Editing a Nanobody Against an SH3b Domain-Containing Protein

The target is an SH3b domain-containing protein from Rhodospirillales.

Target sequence, numbered in order from its first residue: MPVPVPATPAEPTPAKPVEAEKPGKLPVPRFAALRFDEVNLRVGPGPRYPIDWVYKRRDLPVEIEREFDIWRLIRAPDGARGWVGAASLTGRRTFIVTGGEATMRREANDASAAVAILEPGVIGRIRSCAAAAEWCRVQAGDYRGYLKRSQFWGTKPGEAVTP

Starting nanobody, numbered the same way: QVQLVETGGGLVQPGGSLRLSCTASGFTRGPLLYTWYRQAPGKQRELVAVIWNGDGYTNYTDSVRGRFTISRDNTKNMVYLQMNSLKPEDTAVYYCNVNNGKSWGQGTQVTVSS

The predicted pose of the binder on its target:
Amino acid sequence: MPVPVPATPAEPTPAKPVEAEKPGKLPVPRFAALRFDEVNLRVGPGPRYPIDWVYKRRDLPVEIEREFDIWRLIRAPDGARGWVGAASLTGRRTFIVTGGEATMRREANDASAAVAILEPGVIGRIRSCAAAAEWCRVQAGDYRGYLKRSQFWGTKPGEAVTP
Amino acid sequence: QVQLVETGGGLVQPGGSLRLSCTASGFTRGPLLYTWYRQAPGKQRELVAVIWNGDGYTNYTDSVRGRFTISRDNTKNMVYLQMNSLKPEDTAVYYCNVNNGKSWGQGTQVTVSS
Repeated sequence: MPVPVPATPAEPTPAKPVEAEKPGKLPVPRFAALRFDEVNLRVGPGPRYPIDWVYKRRDLPVEIEREFDIWRLIRAPDGARGWVGAASLTGRRTFIVTGGEATMRREANDASAAVAILEPGVIGRIRSCAAAAEWCRVQAGDYRGYLKRSQFWGTKPGEAVTP
Repeated sequence: QVQLVETGGGLVQPGGSLRLSCTASGFTRGPLLYTWYRQAPGKQRELVAVIWNGDGYTNYTDSVRGRFTISRDNTKNMVYLQMNSLKPEDTAVYYCNVNNGKSWGQGTQVTVSS
């Protein structure tokens, strides 16, 4: 039940200029991950709103779509959307393999040796991505290597992810 | 070219049970997850249940938790929804989906009324 009710105030100000990264203010949408083994997704931004979904998937990547006070509207890769407390999220960057099997490779190119074959649904860490790079450095379990952005979900297109 | 065919709907009394089935074909990549959605008249389609292909993790919207069970048969690319203790509020057309794709089948009607 997505409720992106635009509490669009009547037309306040014109489009704001491109803001430099302000301390303490992060862009939306942006990726985060579930911090705990159990995270409740609510239909609205507050503890009195009913819980609609209960996630038991620590480190699942999610996309924060809106912020309201300490509440975050997130979208999960399975299609669920809901409000969570910010403390239930971590800025640690993770990925989930999408589509089909993904090949983690020793180097950031298709000719390098495969390190692991990752099944769809495998969750791992994004260690770094250079801006616009096709490959990110990742870790899944005990395996480390490079994975193509096209084979996972967890970054915006071309997004730099710093260690 | 993803094709989805839902079956198993019908008319049932409150407290009854139904088992829905879905066959999925035509995808070019293995499934990440299977979902069941439902749409009641005049309402938006809502996510009801999900099963993840890799580890078999399942989840349900609160209104059906404990009453519905999603399961799958990966060798046949089939997904099921066992619906028990049905309530009039469960009346809807039920749709399955794979990988939250944009292809939809015709759905299967479930009607719960006395």

Every structure and every effect described here was computed by a model; none has been tested at the bench.

In step 1, the working design was the starting nanobody, and the edit was W52K, in CDR2. It is expected to reduce affinity by a large margin. W52 had packed against four target residues, R57, P77, D78 and I96. With K52 the model could not place the side chain with any confidence, so no new contacts can be read. A likely reason is that lysine lacks the aromatic ring that covered this patch. The working design kept W52.

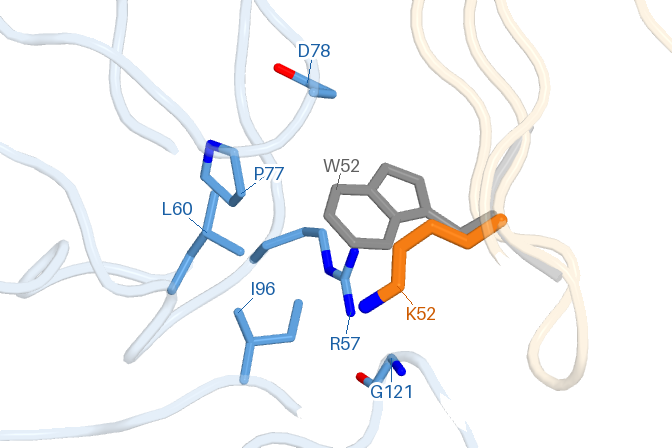
W52K laid onto the earlier design's pose, with the old side chain in gray, the new one in orange and target residues including R57, P77, D78 and I96 in blue. Dashes in these pictures mark polar contacts in a single prediction; a bond that most other predictions lack is treated as absent in the text.

Step 2 paired two edits, N59Y at the end of CDR2 and N100M in CDR3. Together they brought a large predicted loss. N59 had packed on the target's W53 and hydrogen-bonded through its side chain to the backbone of V54. N100 had used its side chain to hydrogen-bond to the backbone of P77 and D78. Neither replacement was placed reliably. Methionine cannot make the hydrogen bonds that asparagine made, which may have contributed, but the pair cannot be split into separate effects. Both asparagines stayed.

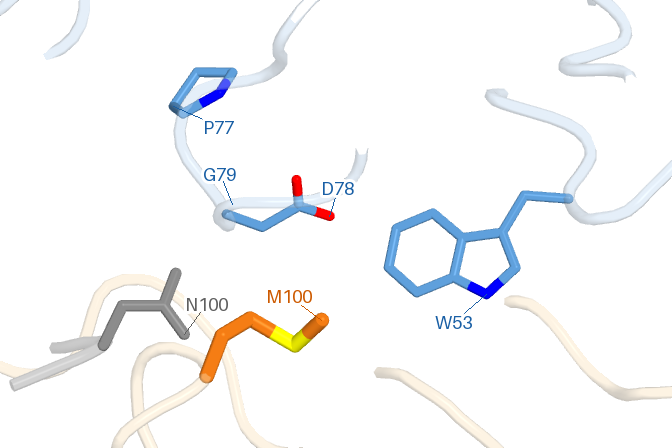
N100M, shown with the target's W53, P77, D78 and G79.

Step 3 changed P31 in CDR1 to serine, the edit P31S. The modelled interface deteriorated, plainly though not drastically. P31 had no steady contact with the target to lose, and S31 was not positioned with confidence either. The contacts therefore do not explain the result. Residues that never touch the partner can still matter, for instance by shaping their own loop, but nothing here shows that this happened. P31 was retained.

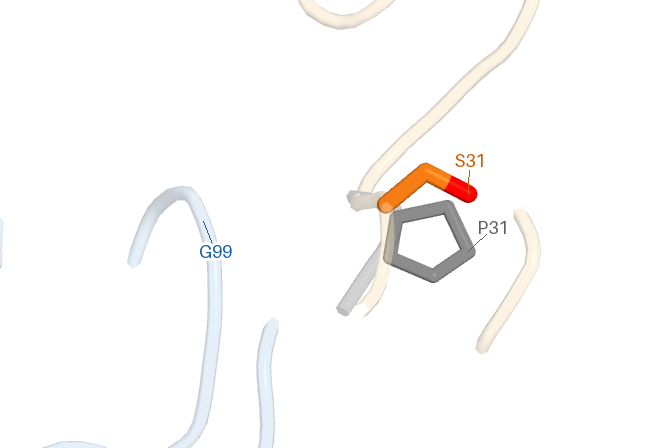
P31S, shown with the target's G99.

In step 4 the edit was Y57F, in CDR2. Affinity is expected to fall sharply. Y57 had packed on the target's K56 and R57, and its side chain had hydrogen-bonded to the backbone of K56. F57 keeps the ring but has no hydroxyl group, so it cannot form that bond. This probably accounts for some of the loss, although the model also gave no dependable position for the new ring. The working design went forward with Y57.

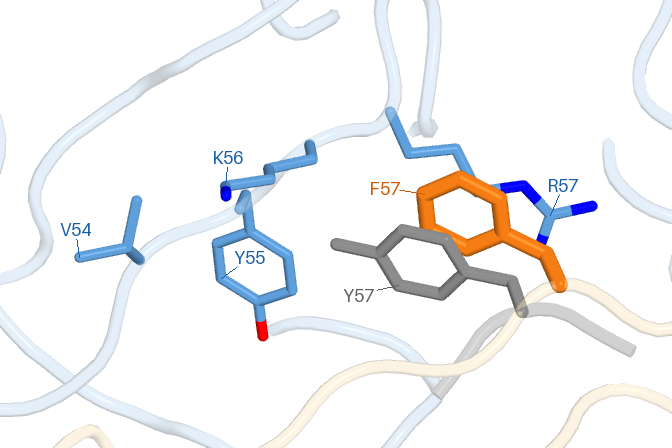
Y57F, shown with the target's V54, Y55, K56 and R57.

Step 5 made the edit R29K in CDR1. It left predicted affinity about where it was. R29 had packed on two target glycines, G99 and G100, and K29 made only light contact with the same pair. Both side chains are long and positively charged, which may be why the exchange made so little difference. It also suggests that close packing on these glycines adds little by itself. With no gain to carry forward, R29 remained.

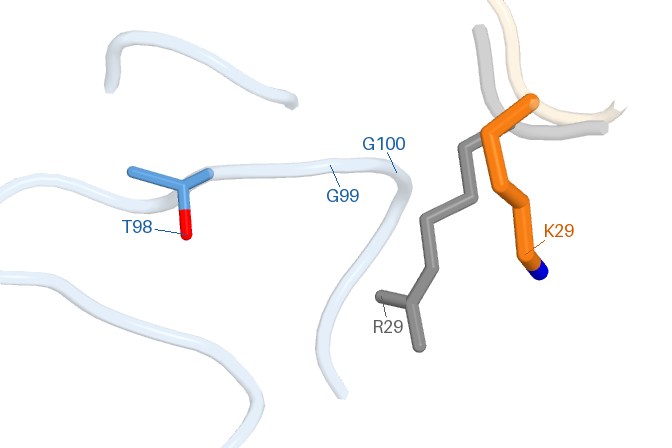
R29K, shown with the target's T98, G99 and G100.

Step 6 combined L33W and T35L, both in CDR1. The result was a large predicted loss. L33 had packed on the target's D78, while T35 had only grazed that residue. The model settled on no trustworthy position for either new side chain. Tryptophan is much bulkier than leucine and may not have fitted, but T35L changed at the same time, swapping a polar side chain for a greasy one. Neither edit can be blamed alone, and both were dropped.

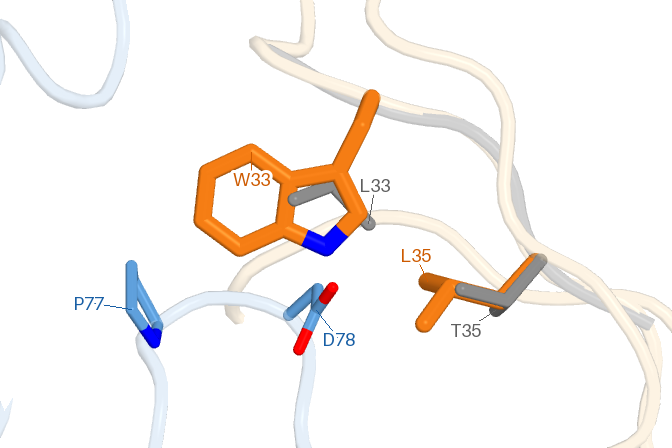
L33W and T35L laid onto the earlier design's pose, shown with the target's P77 and D78.

Step 7 returned to CDR2 with Y57A. This edit is expected to reduce affinity, though by less than Y57F did. Alanine removes both the ring that packed on the target's K56 and R57 and the hydroxyl that allowed a hydrogen bond to the backbone of K56. A57 had no confidently modelled contacts. Losing those interactions plausibly explains the direction of the change, but not why the smaller side chain fared better than phenylalanine. Y57 was kept.

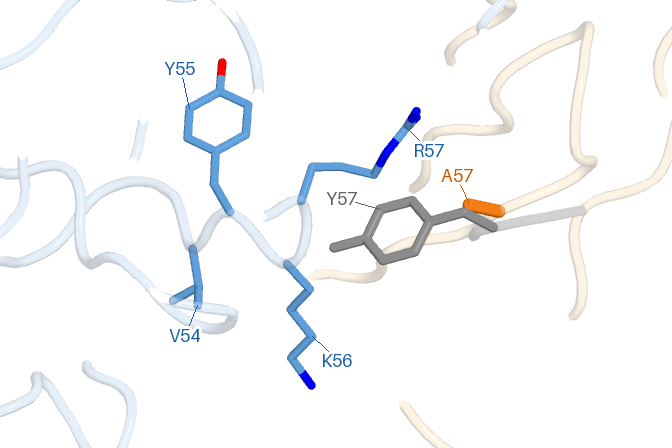
Y57A, shown with the target's V54, Y55, K56 and R57.

Step 8 tried a larger aromatic residue at the same place, the edit Y57W. The modelled interface deteriorated badly. The original tyrosine had both packed on K56 and R57 of the target and hydrogen-bonded to the K56 backbone, whereas W57 could not be placed with confidence. Tryptophan is bigger than tyrosine and lacks its hydroxyl, so a ring alone does not seem to be enough here. Once more Y57 stayed.

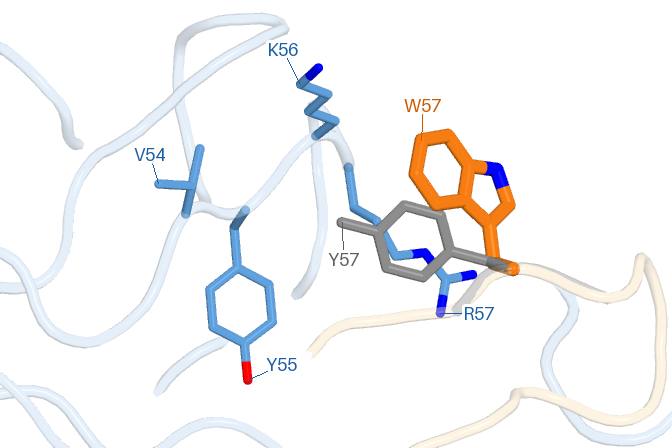
Y57W laid onto the earlier design's pose, shown with the target's V54, Y55, K56 and R57.

In step 9 the edit was R29Y, in CDR1. A large loss of affinity is predicted. R29 had packed on the target's G99 and G100, and no reliable contacts could be assigned to Y29. Tyrosine gives up the positive charge that R29 and K29 share, and it brings a rigid ring. Either difference might matter, and the contacts do not say which. The working design continued with R29.

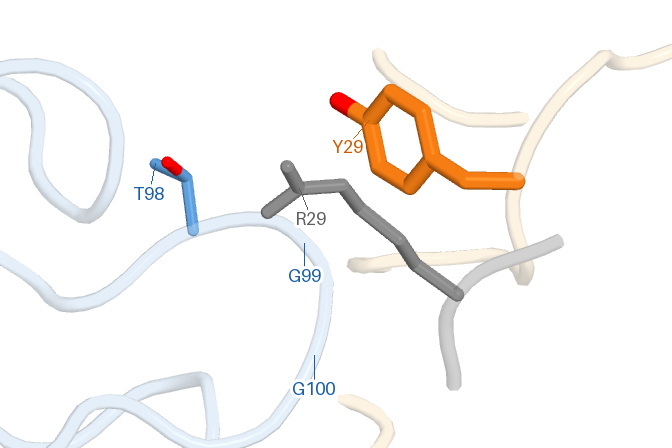
R29Y, shown with the target's T98, G99 and G100.

Step 10 made the edit P31A in CDR1, and the modelled interface improved. Neither P31 nor A31 held a steady contact with the target, so the gain cannot be traced to a new interaction. Alanine is small and nonpolar, while the serine tried earlier is nearly as small but polar. That difference may be relevant, though the contacts cannot confirm it. A31 was carried forward into the working design.

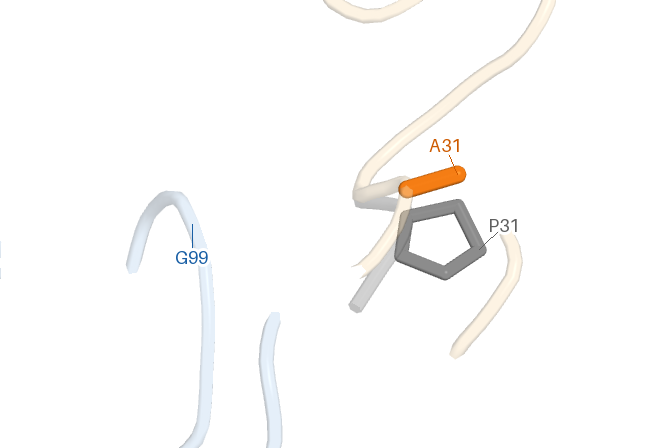
P31A, shown with the target's G99.

Step 11 joined two neighboring CDR2 edits, G54Y and D55N. Together they are expected to reduce affinity greatly. G54 had no steady contact with the target. D55 touched the target's R57 lightly in the working design, and in the starting design it had formed a salt bridge with that residue. Neither Y54 nor N55 was placed with confidence. Asparagine is uncharged and cannot form a salt bridge with R57, which may be part of the cost, but the bulky tyrosine arrived with it. G54 and D55 were both kept.

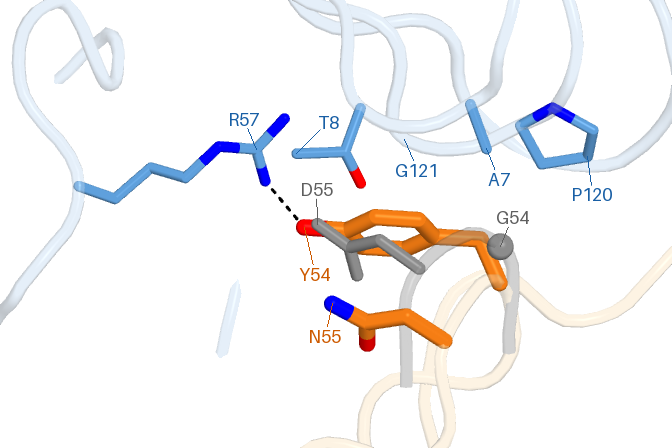
G54Y and D55N, shown with target residues including R57, P120 and G121.

Step 12 placed a much smaller side chain at the first of those positions, the edit G54A. It brought a predicted gain. G54 had made no steady contact, and A54 just reached the target's P120. The added methyl group may give a little nonpolar contact with that proline, but so slight a touch is thin evidence for the whole improvement. A54 joined A31 in the working design.

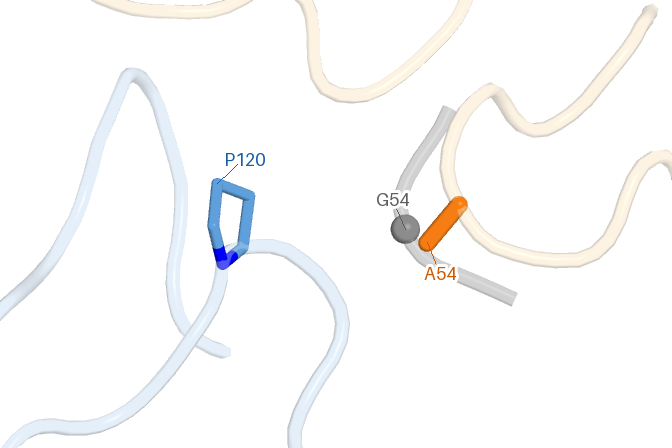
G54A, shown with the target's P120.

In step 13 the edit was N99I, in CDR3. Predicted affinity dropped sharply. N99 had lightly touched the target's G99, and I99 instead brushed P77 and D78. Meanwhile the neighboring binder residue N100 lost its packing on D78 and its hydrogen bond to the D78 backbone. A likely reading is that the new nonpolar contacts were too slight to repay what N100 gave up. N99 was restored.

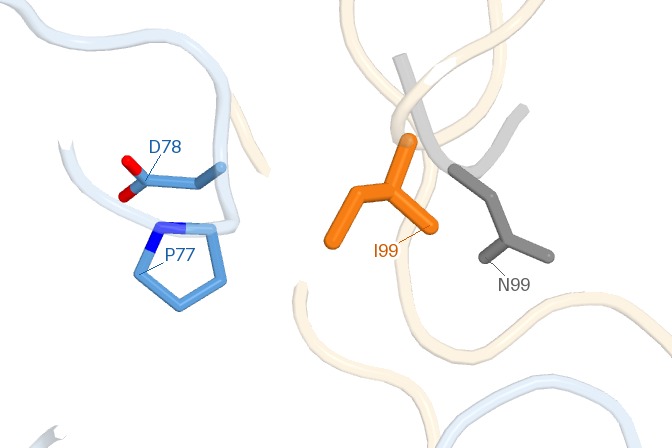
N99I, with the old binder laid onto the new pose, shown with the target's P77 and D78.

Step 14 paired G30L in CDR1 with N59F in CDR2, and a large loss is predicted. G30 had only skimmed the target's G99 and G100. N59 had packed on W53 and hydrogen-bonded through its side chain to the V54 backbone. Neither new side chain had a dependable position. Phenylalanine cannot make the asparagine's hydrogen bond, a plausible part of the cost, yet the effect of G30L cannot be separated from it. The working design was unchanged.

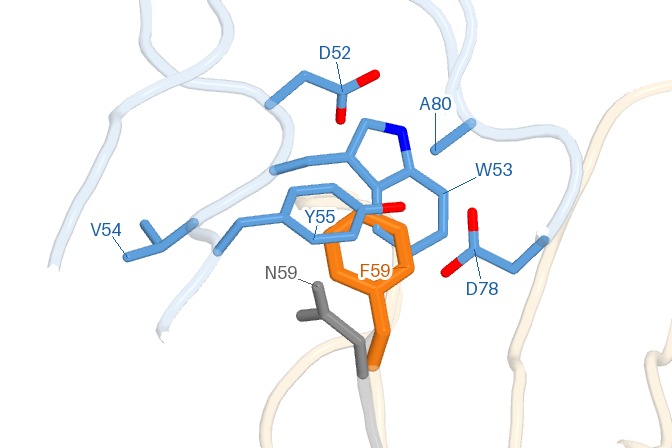
N59F laid onto the earlier design's pose, shown with target residues including W53, V54 and D78.

Step 15 tested a second nonpolar side chain in CDR3, the edit N99L. Again the modelled interface became far worse. The asparagine's light contact with the target's G99 was not replaced by any that could be read with confidence. Leucine, like isoleucine, is nonpolar where asparagine is polar, and this position may tolerate that poorly. N99 stayed in place.

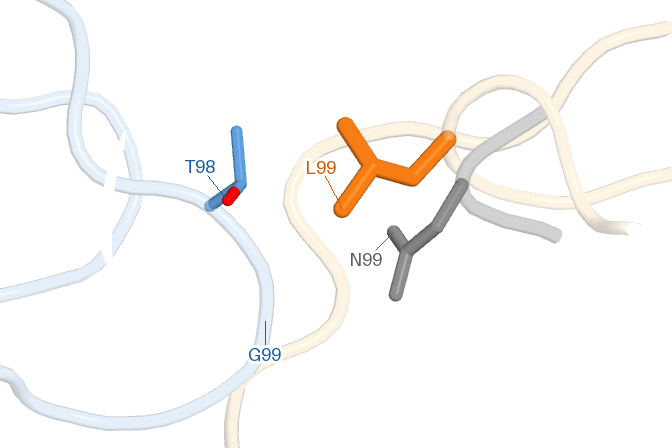
N99L, shown with the target's T98 and G99.

Step 16 combined L33M in CDR1 with N100D in CDR3. The pair is expected to reduce affinity severely. M33 still packed on the target's D78, as L33 had. N100 had packed on D78 and hydrogen-bonded to the backbone of P77 and D78, but D100 only lightly touched P77, D78 and G79. Aspartate puts a negative charge close to the negatively charged D78, which probably did not help. Still, the edits were made together, so the loss belongs to the pair. Both were set aside.

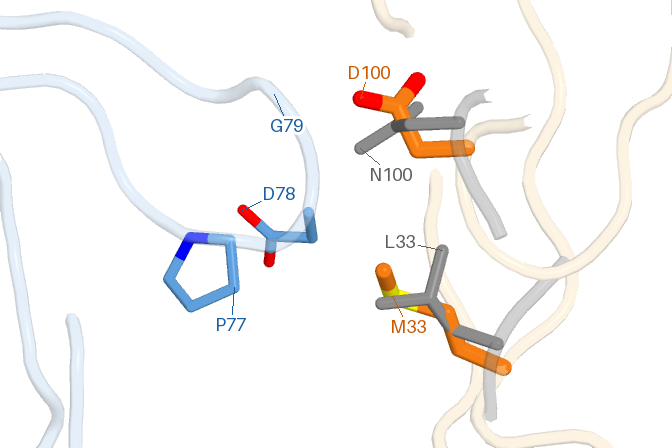
N100D and L33M, shown with the target's P77, D78 and G79.

Step 17 joined L33F in CDR1 and W52Y in CDR2, and a large gain in affinity is predicted. L33 had packed on the target's D78, and F33 packed on both P77 and D78. W52 had packed on R57, P77, D78 and I96. Y52 covered less, keeping R57 and D78, but added a hydrogen bond to D78. N100 lost its packing on D78. The larger ring at 33 and the hydroxyl at 52 may together have outweighed those losses, though neither edit's share is known. Both were carried forward.

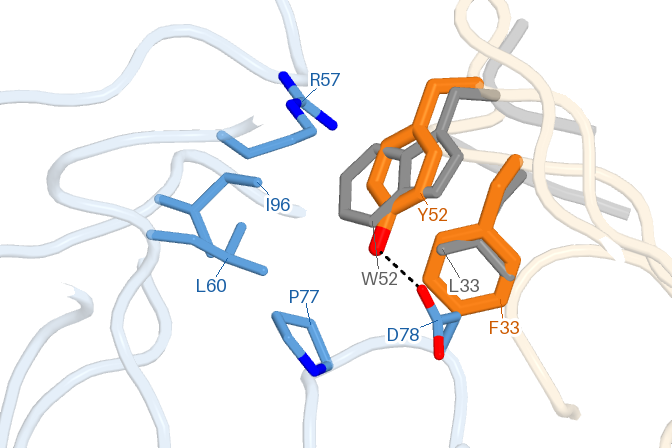
W52Y and L33F, shown with target residues including R57, P77, D78 and I96.

The best design overall is therefore the one carrying P31A, L33F, W52Y and G54A, and it is predicted to bind far more strongly than the starting nanobody.

Final design: QVQLVETGGGLVQPGGSLRLSCTASGFTRGALFYTWYRQAPGKQRELVAVIYNADGYTNYTDSVRGRFTISRDNTKNMVYLQMNSLKPEDTAVYYCNVNNGKSWGQGTQVTVSS

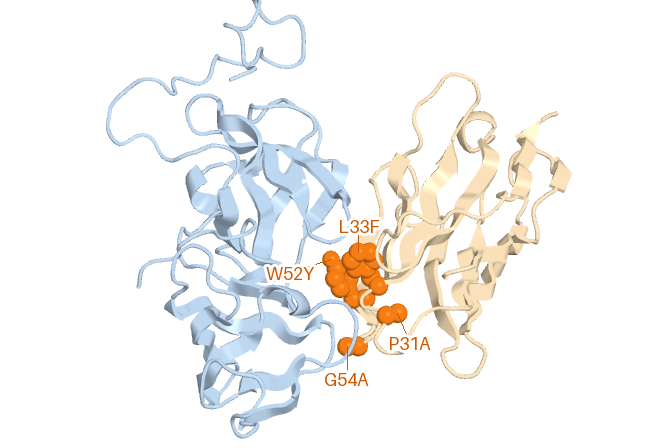
The whole final complex, with the target in pale blue, the binder in pale orange and the side chains that differ from the start as orange spheres.

What the predictions favor is a binder that covers the target's R57, P77 and D78 with aromatic and polar side chains. At 52, tyrosine did well alongside F33, while lysine did badly. At 33, phenylalanine is favored in that same pairing; tryptophan and methionine appeared only in losing pairs, so their own effects remain open. Position 57 calls for tyrosine, since phenylalanine, tryptophan and alanine all lost ground. D55, which forms a salt bridge with R57 in the final model, is best left acidic, though its one replacement was tested beside G54Y.

Asparagine is the safer choice at 59 and 100, where its side chain hydrogen-bonds to the target's backbone, but every change there came with another edit. N99 should stay polar, as both nonpolar replacements were costly. At 29, a positive charge appears sufficient and tyrosine is best avoided. Small changes away from the main contacts can also count: alanine is favored at 31 and 54, for reasons the contacts leave largely unexplained. The framework residues L47, T61, D62 and R65 also touch the target in the final model, around W53, A80 and D52, but none was varied, so their importance remains untested even in the model.